Q: Which surface of the target, a STAS/SEC14 domain-containing protein, does this 92-residue minibinder cover?

Target: MTITQSDRSTGDILGFVVSGDVTKADYEVLTPAVEAAVEEHGEVKLMLDLTDFRWEKVGAWGADLRFGHEFHEKVARMAIVGHKKWEEGLAHLASPFYAREAAYFEDEDAAWAWLRS

Starting binder: HYIRRLKKRIKQLKTIIREEKELLRILKNFFRFLKRAIREAKAAGEEAPDELADYIETEARIKAKYKFTQQYLKDAKEELVEVKAALEEAEN

Predicted structure:
């Protein structure tokens, strides 16, 4: 399992820890959790911990695009936690497709604080 | 009903096409960012060897995802043509 939900998730703020290679099956964890939170709260905020993230398998790209099309208007904020400069560049450039607002953090506590603000 | 389903699918496909075009623009801009980052890391020499490798690998991944997204957009456009034709036939 390369995507797991963080136990710090609460209310409309969902955290996910991403490790290794993301597969199509990982969206079977992500999508129902986000869908349920959107149904309950109308909008969500996401924390994505990419510190151990490696790759997205080609087989997951269809699910990735469908997730973006379904939820991007429902994600008010997306905090990306990582240590790679390309992740920071992606967070800056990709916000219109994945969330209303996105920000990059090297400190997970700072990311959670920003989502709660 | 069949006609109502066709009209709903047309609306969905138009939205998908619009959003995929925006995603292609985002991927293109990110690819340009990566190209600049690679040039700068190479100019810095051996000071950032792991950073350069990450940029090169990510550039290859983004290029592949751009091509996948182009095909996804092409497929959506082709389906839109087919659904519009089916709607015209059903209404005549």
């Amino acid at each position: 399992m390369t995507i797991t939900q963080s136990d710090r998730s609460t209310g409309d703020i969902l955290g996910f820890v991403v490790s290794g290679d993301v597969t199509k099956a990982d969206y079977e964890v992500l999508t129902p959790a986000v869908e349920a939170a959107v149904e309950e709260h109308g909008e969500v905020k996401l924390m994505l911990d990419l510190t151990d993230f490696r790759w997205e398998k080609v087989g997951a790209w269809g699910a990735d695009l469908r997730f973006g099309h379904e939820f991007h208007e429902k994600v008010a904020r997306m905090a990306i936690v990582g240590h790679k400069k390309w992740e920071e560049g992606l967070a800056h450039l990709a916000s219109p497709f994945y969330a209303r607002e996105a920000a990059y953090f090297e400190d997970e506590d700072a990311a959670w604080a920003w989502l709660r603000s | 009903h069949y006609i109502r389903r066709l009209k709903k699918r047309i609306k969905q496909l138009k939205t998908i096409i619009r959003e995929e075009k925006e995603l292609l623009r985002i991927l293109k801009n990110f690819f340009r960012f990566l190209k600049r980052a690679i040039r700068e890391a190479k100019a810095a020499g051996e000071e950032a060897p792991d950073e350069l490798a990450d940029y090169i690998e990510t550039e290859a991944r983004i290029k592949a995802k751009y091509k996948f997204t182009q095909q996804y957009l092409k497929d959506a456009k082709e389906e839109l043509v087919e659904v519009k034709a089916a709607l015209e036939e059903a209404e005549n």

A: It covers two helical stretches and nearby loops. Binder helix 1 runs from target H69 and H72 past P96 and F97 to L93 and W86, while helix 2 meets target W55, W61, L65, K85 and W86. All the structures and binding effects discussed here are computed, and none is measured.

Q: What does E19->M/F30->V do in binder helix 1?

A: The mutant ranks about level with the start, which remains the incumbent. M19 gives up a hydrogen bond to target H69, but reaches F97 and removes a negative charge near E73. V30 keeps only target L90, where phenylalanine also touches W86, G89 and L93. Gains and losses may cancel.

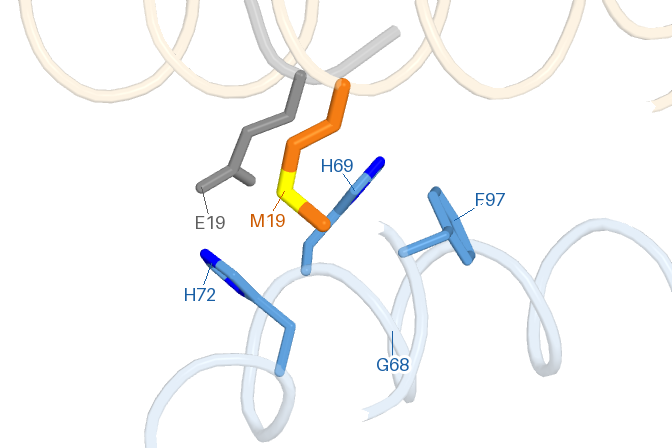
E19->M beside target H69, H72 and F97, with the old side chain gray, the new one orange and target residues blue. Throughout, dashed lines are the polar contacts of just the one model drawn; the text goes by what most predictions agree on, which may be fewer bonds.

Q: And F68->D, in helix 2?

A: It is predicted to bind worse. F68 lies against target W61, G62 and L65, and with aspartate the binder cannot be placed reliably. A short, charged side chain probably suits that nonpolar patch poorly.

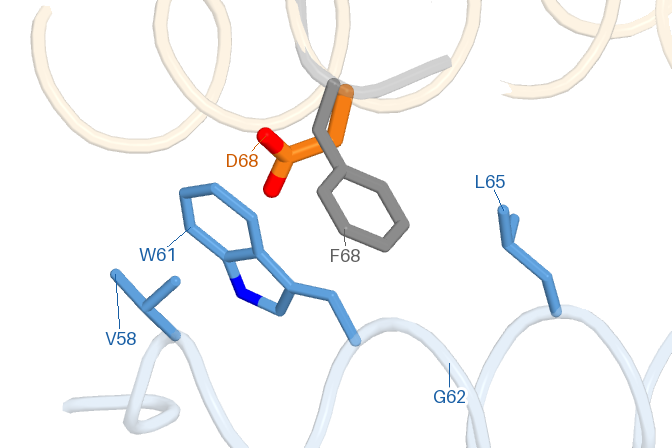
F68->D laid onto the earlier design's pose, near target W61, G62 and L65.

Q: How does L23->N fare in helix 1?

A: The calculation disfavors it. Leucine rests on target F97, whereas the mutant has no dependable binding geometry. The likely cost is a polar amide facing a hydrophobic ring.

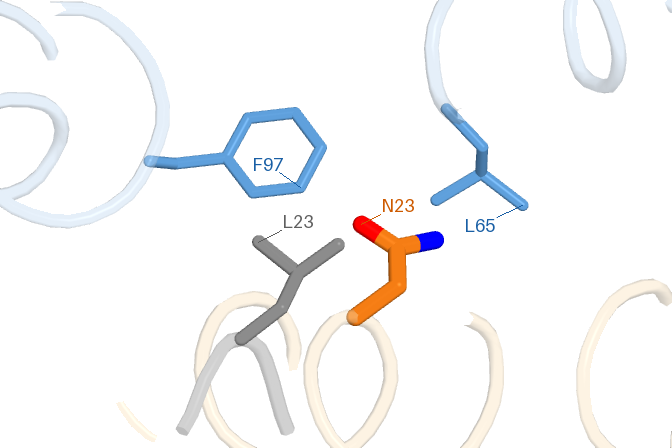
L23->N with target L65 and F97.

Q: What about I26->N, a turn further along?

A: The predicted effect is strongly positive, and this mutant becomes the incumbent. Isoleucine touches target A94 and P96; asparagine instead hydrogen-bonds to the backbone of L93 and S95 and nestles against L93. Its amide appears to satisfy backbone groups where the target helix ends. Nearby, binder E22 gains a hydrogen bond to target H72, and binder E19 reaches target F97.

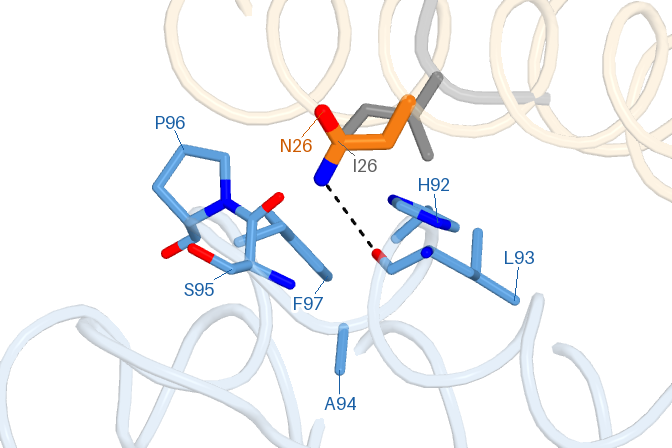
I26->N among target L93, A94, S95 and P96.

Q: With N26 in place, what comes of L23->W?

A: It ranks far lower. Tryptophan keeps the contact with target F97 and adds L65, but binder E19 and E22 lose hold of that phenylalanine, and E22 loses its bond to target H72. The bulky ring may displace its neighbors.

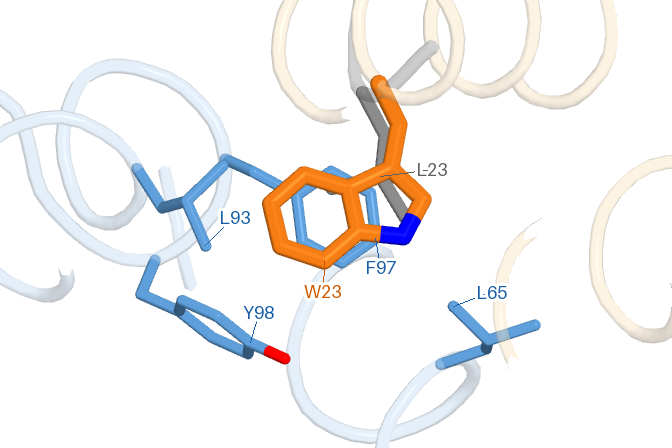
L23->W near target L65, F97 and Y98.

Q: How about E20->S/N26->K, both in helix 1?

A: The pair is expected to reduce affinity sharply. S20 only grazes target H69, to which glutamate hydrogen-bonds. K26 still binds target backbone, at H92 and S95 instead of L93 and S95, while binder E22 lets go of target H72, P96 and F97. Either mutation could be responsible.

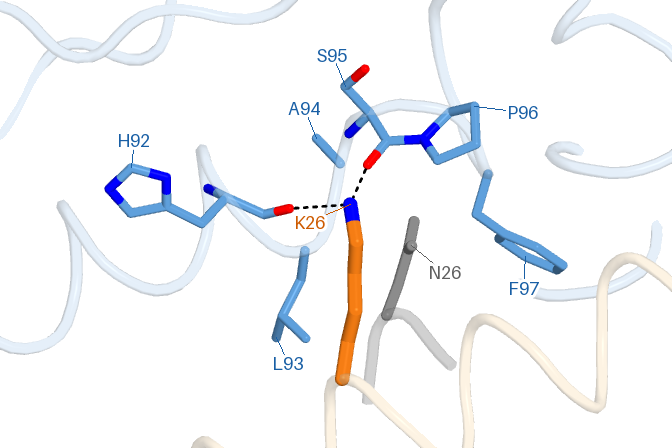
N26->K beside target H92, L93 and S95.

Q: What happens with E19->L?

A: This mutant is predicted to bind worse. In the incumbent, E19 hydrogen-bonds to target H69 and H72. Leucine touches both, along with F97, but cannot form those bonds, which suggests that the histidines prefer a polar partner.

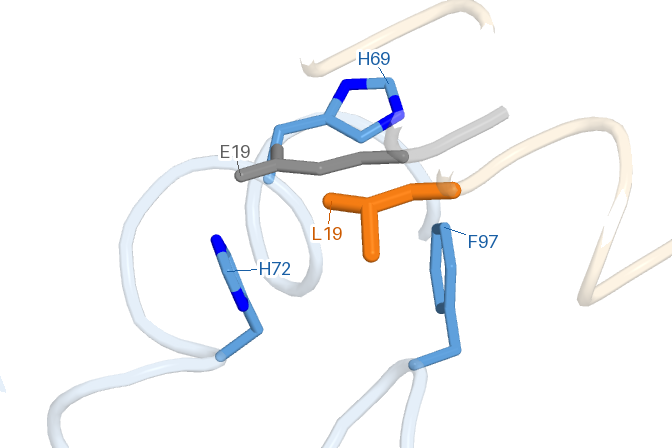
E19->L with target H69, H72 and F97.

Q: And L23->E/Y55->Q, with a mutation in each helix?

A: It is heavily disfavored by the calculation, and no trustworthy complex emerges. The incumbent sets L23 against target F97 and Y55 against target K85 and W86. Polar replacements plausibly weaken both patches, though their effects cannot be separated.

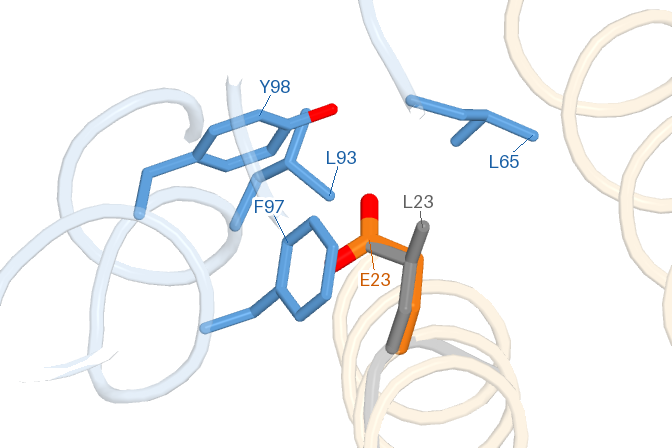
L23->E superimposed on the earlier design's pose, near target L65, L93 and F97.

Q: What does E20->D do?

A: It ranks higher and joins N26 in the incumbent. Aspartate, one carbon shorter, keeps the hydrogen bond to target H69 without lying against the ring. In helix 2, K65 gains a hydrogen bond to target Y98 and T69 meets target L65, although some helix 1 contacts lapse. The shorter link may let the binder settle differently.

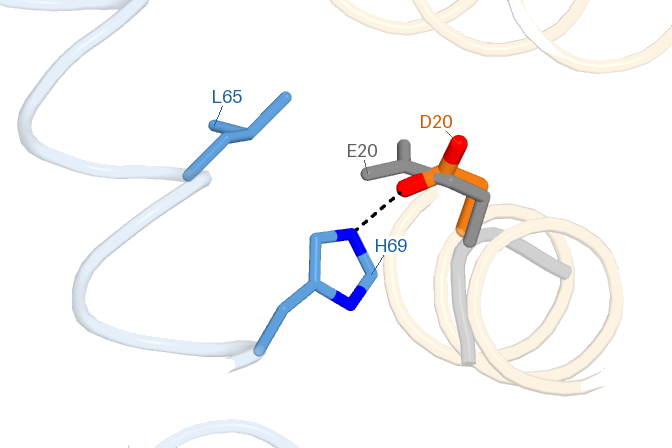
E20->D beside target L65 and H69.

Q: How does F30->L compare?

A: The predicted effect is strongly negative. Phenylalanine spans target G89 and L93, while leucine reaches only G89, and binder E22 loses its bond to target H72. Because glycine has no side chain, covering this spot may take a broad, flat ring.

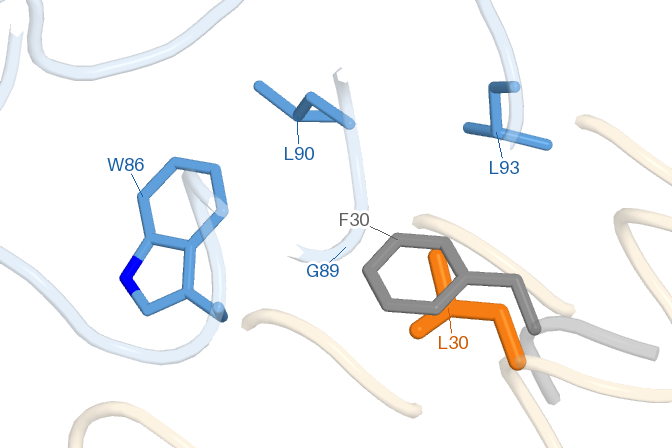
F30->L among target W86, G89, L90 and L93.

Q: What about E51->D, in helix 2?

A: Predicted binding is essentially unchanged, so the incumbent keeps E51. Both acids form a salt bridge with target K85, whose flexible side chain presumably accommodates either length.

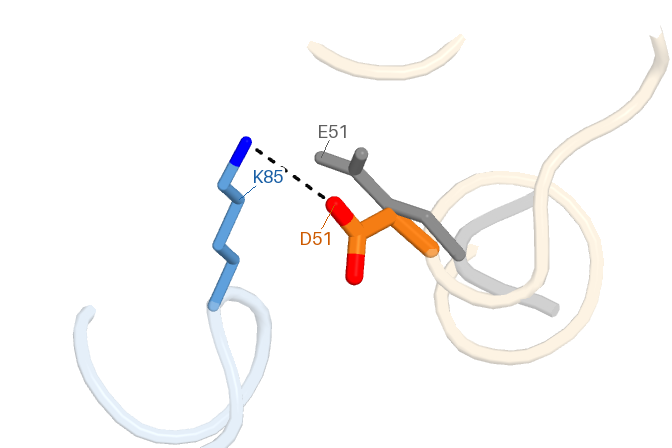
E51->D next to target K85.

Q: And T69->F, further along that helix?

A: The mutant is predicted to bind much worse. Threonine sits against target L65, and with phenylalanine the binder's placement becomes uncertain. There may be too little room for a ring.

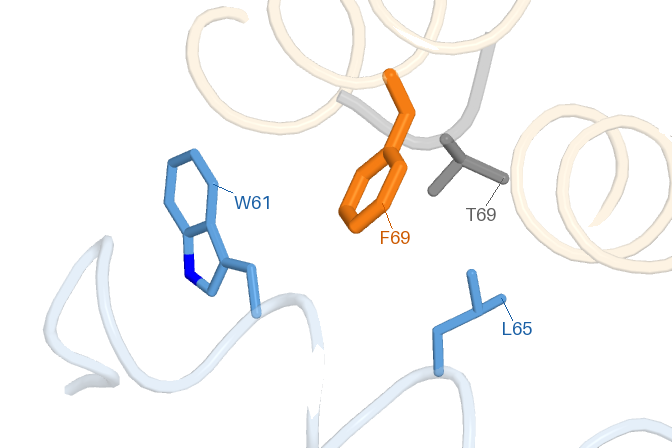
T69->F with target W61 and L65.

Q: What comes of A37->L/I62->Y, in helices 1 and 2?

A: Together they are expected to enhance affinity, and both are carried forward. Alanine has no lasting contact, whereas L37 reaches target K85 and W86. Isoleucine only brushes target L93, whereas Y62 rests on L90 and L93. Binder F33 also picks up target W86. Extra buried surface is a plausible reason, but this comparison cannot credit either mutation alone.

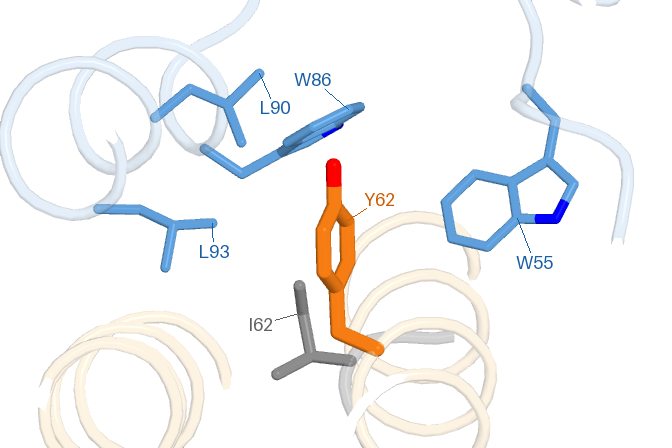
I62->Y near target W55, W86, L90 and L93.

Q: How does K65->W fare in helix 2?

A: The calculation has no real preference, and K65 stays. Tryptophan forfeits salt bridges to target E56 and D64, keeps W61, and adds L65 and Y98. Hydrophobic contact seems to make up for the lost charge pairing.

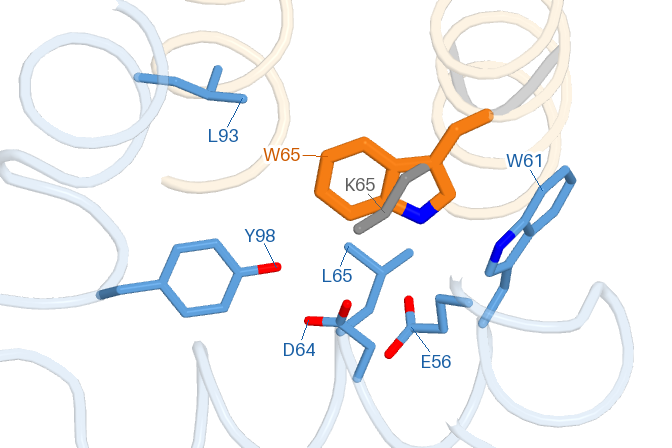
K65->W amid target E56, W61, D64, L65 and Y98.

Q: What about D20->Y/F30->Y?

A: This pair ranks lower. Y20 trades the hydrogen bond to target H69 for contact with L65 and F97. Y30 keeps target G89 and L90 and adds a hydrogen bond to the W86 backbone. Binder E19 and E22 both lose their bonds to target H72, so the cost may lie at the histidines, though neither mutation is isolated.

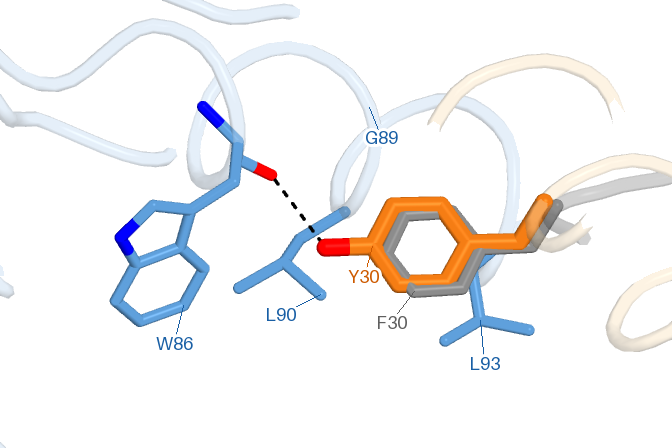
F30->Y beside target W86, G89 and L90.

Q: What if Y62->I restores the starting residue there?

A: The predicted effect is neutral, and the incumbent retains Y62. Isoleucine touches target W55 instead of L90 and L93, while binder F30 picks up target L93. Since the tyrosine is dispensable, binder L37 probably supplies most of their joint gain.

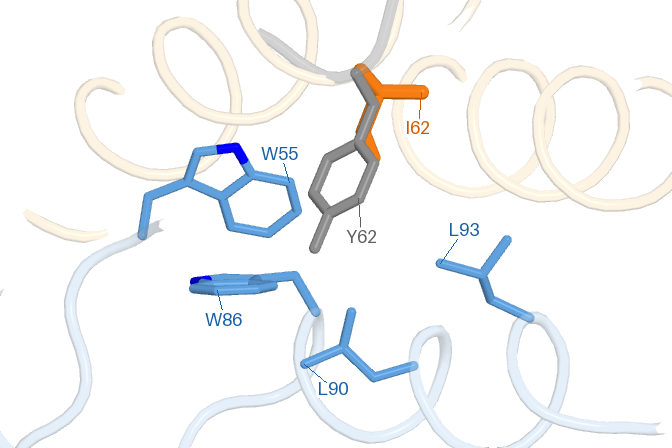
Y62->I with target W55, L90 and L93.

Q: And E19->D/R61->E, in helices 1 and 2?

A: A large drop in affinity is expected. D19 still touches target F97 but no longer bonds to H69 or H72, perhaps for lack of reach, and binder E22 also loses that H72 bond. E61 lies on target W55 as arginine does. The contacts point toward position 19, but the charge reversal at 61 could contribute.

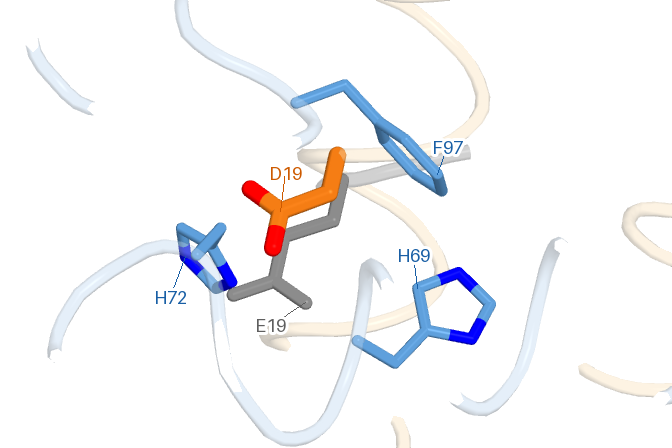
E19->D near target H69, H72 and F97.

Q: Which design stands as the best overall?

A: The incumbent carrying E20->D/I26->N/A37->L/I62->Y, which ranks far higher than the start and has a confidently predicted interface.

Its sequence: HYIRRLKKRIKQLKTIIREDKELLRNLKNFFRFLKRLIREAKAAGEEAPDELADYIETEARYKAKYKFTQQYLKDAKEELVEVKAALEEAEN

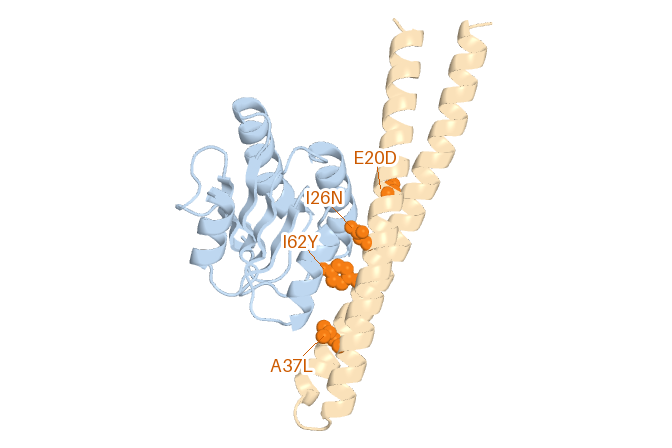
The whole complex, with the target pale blue, the binder pale orange and side chains that differ from the start as orange spheres.

Q: So what does this target want from a binder?

A: The predictions favor polar side chains of suitable length along helix 1: asparagine at 26 for the backbone of target L93 and S95, and E19, D20 and E22 for target H69 and H72.

They also favor hydrophobic cover, with L23 on target F97, F30 over target G89, F68 on target W61 and L65, and probably L37 against target K85 and W86. Other binder positions are more permissive: 51 takes either acid, 62 tyrosine or isoleucine, and 65 lysine or tryptophan.

The calculation disfavors polar residues at binder position 23, aspartate at 68, leucine at 19 or 30, and large rings at 23 or 69. Mutants that give up hydrogen bonds to the target histidines usually rank lower, even when they gain contacts elsewhere.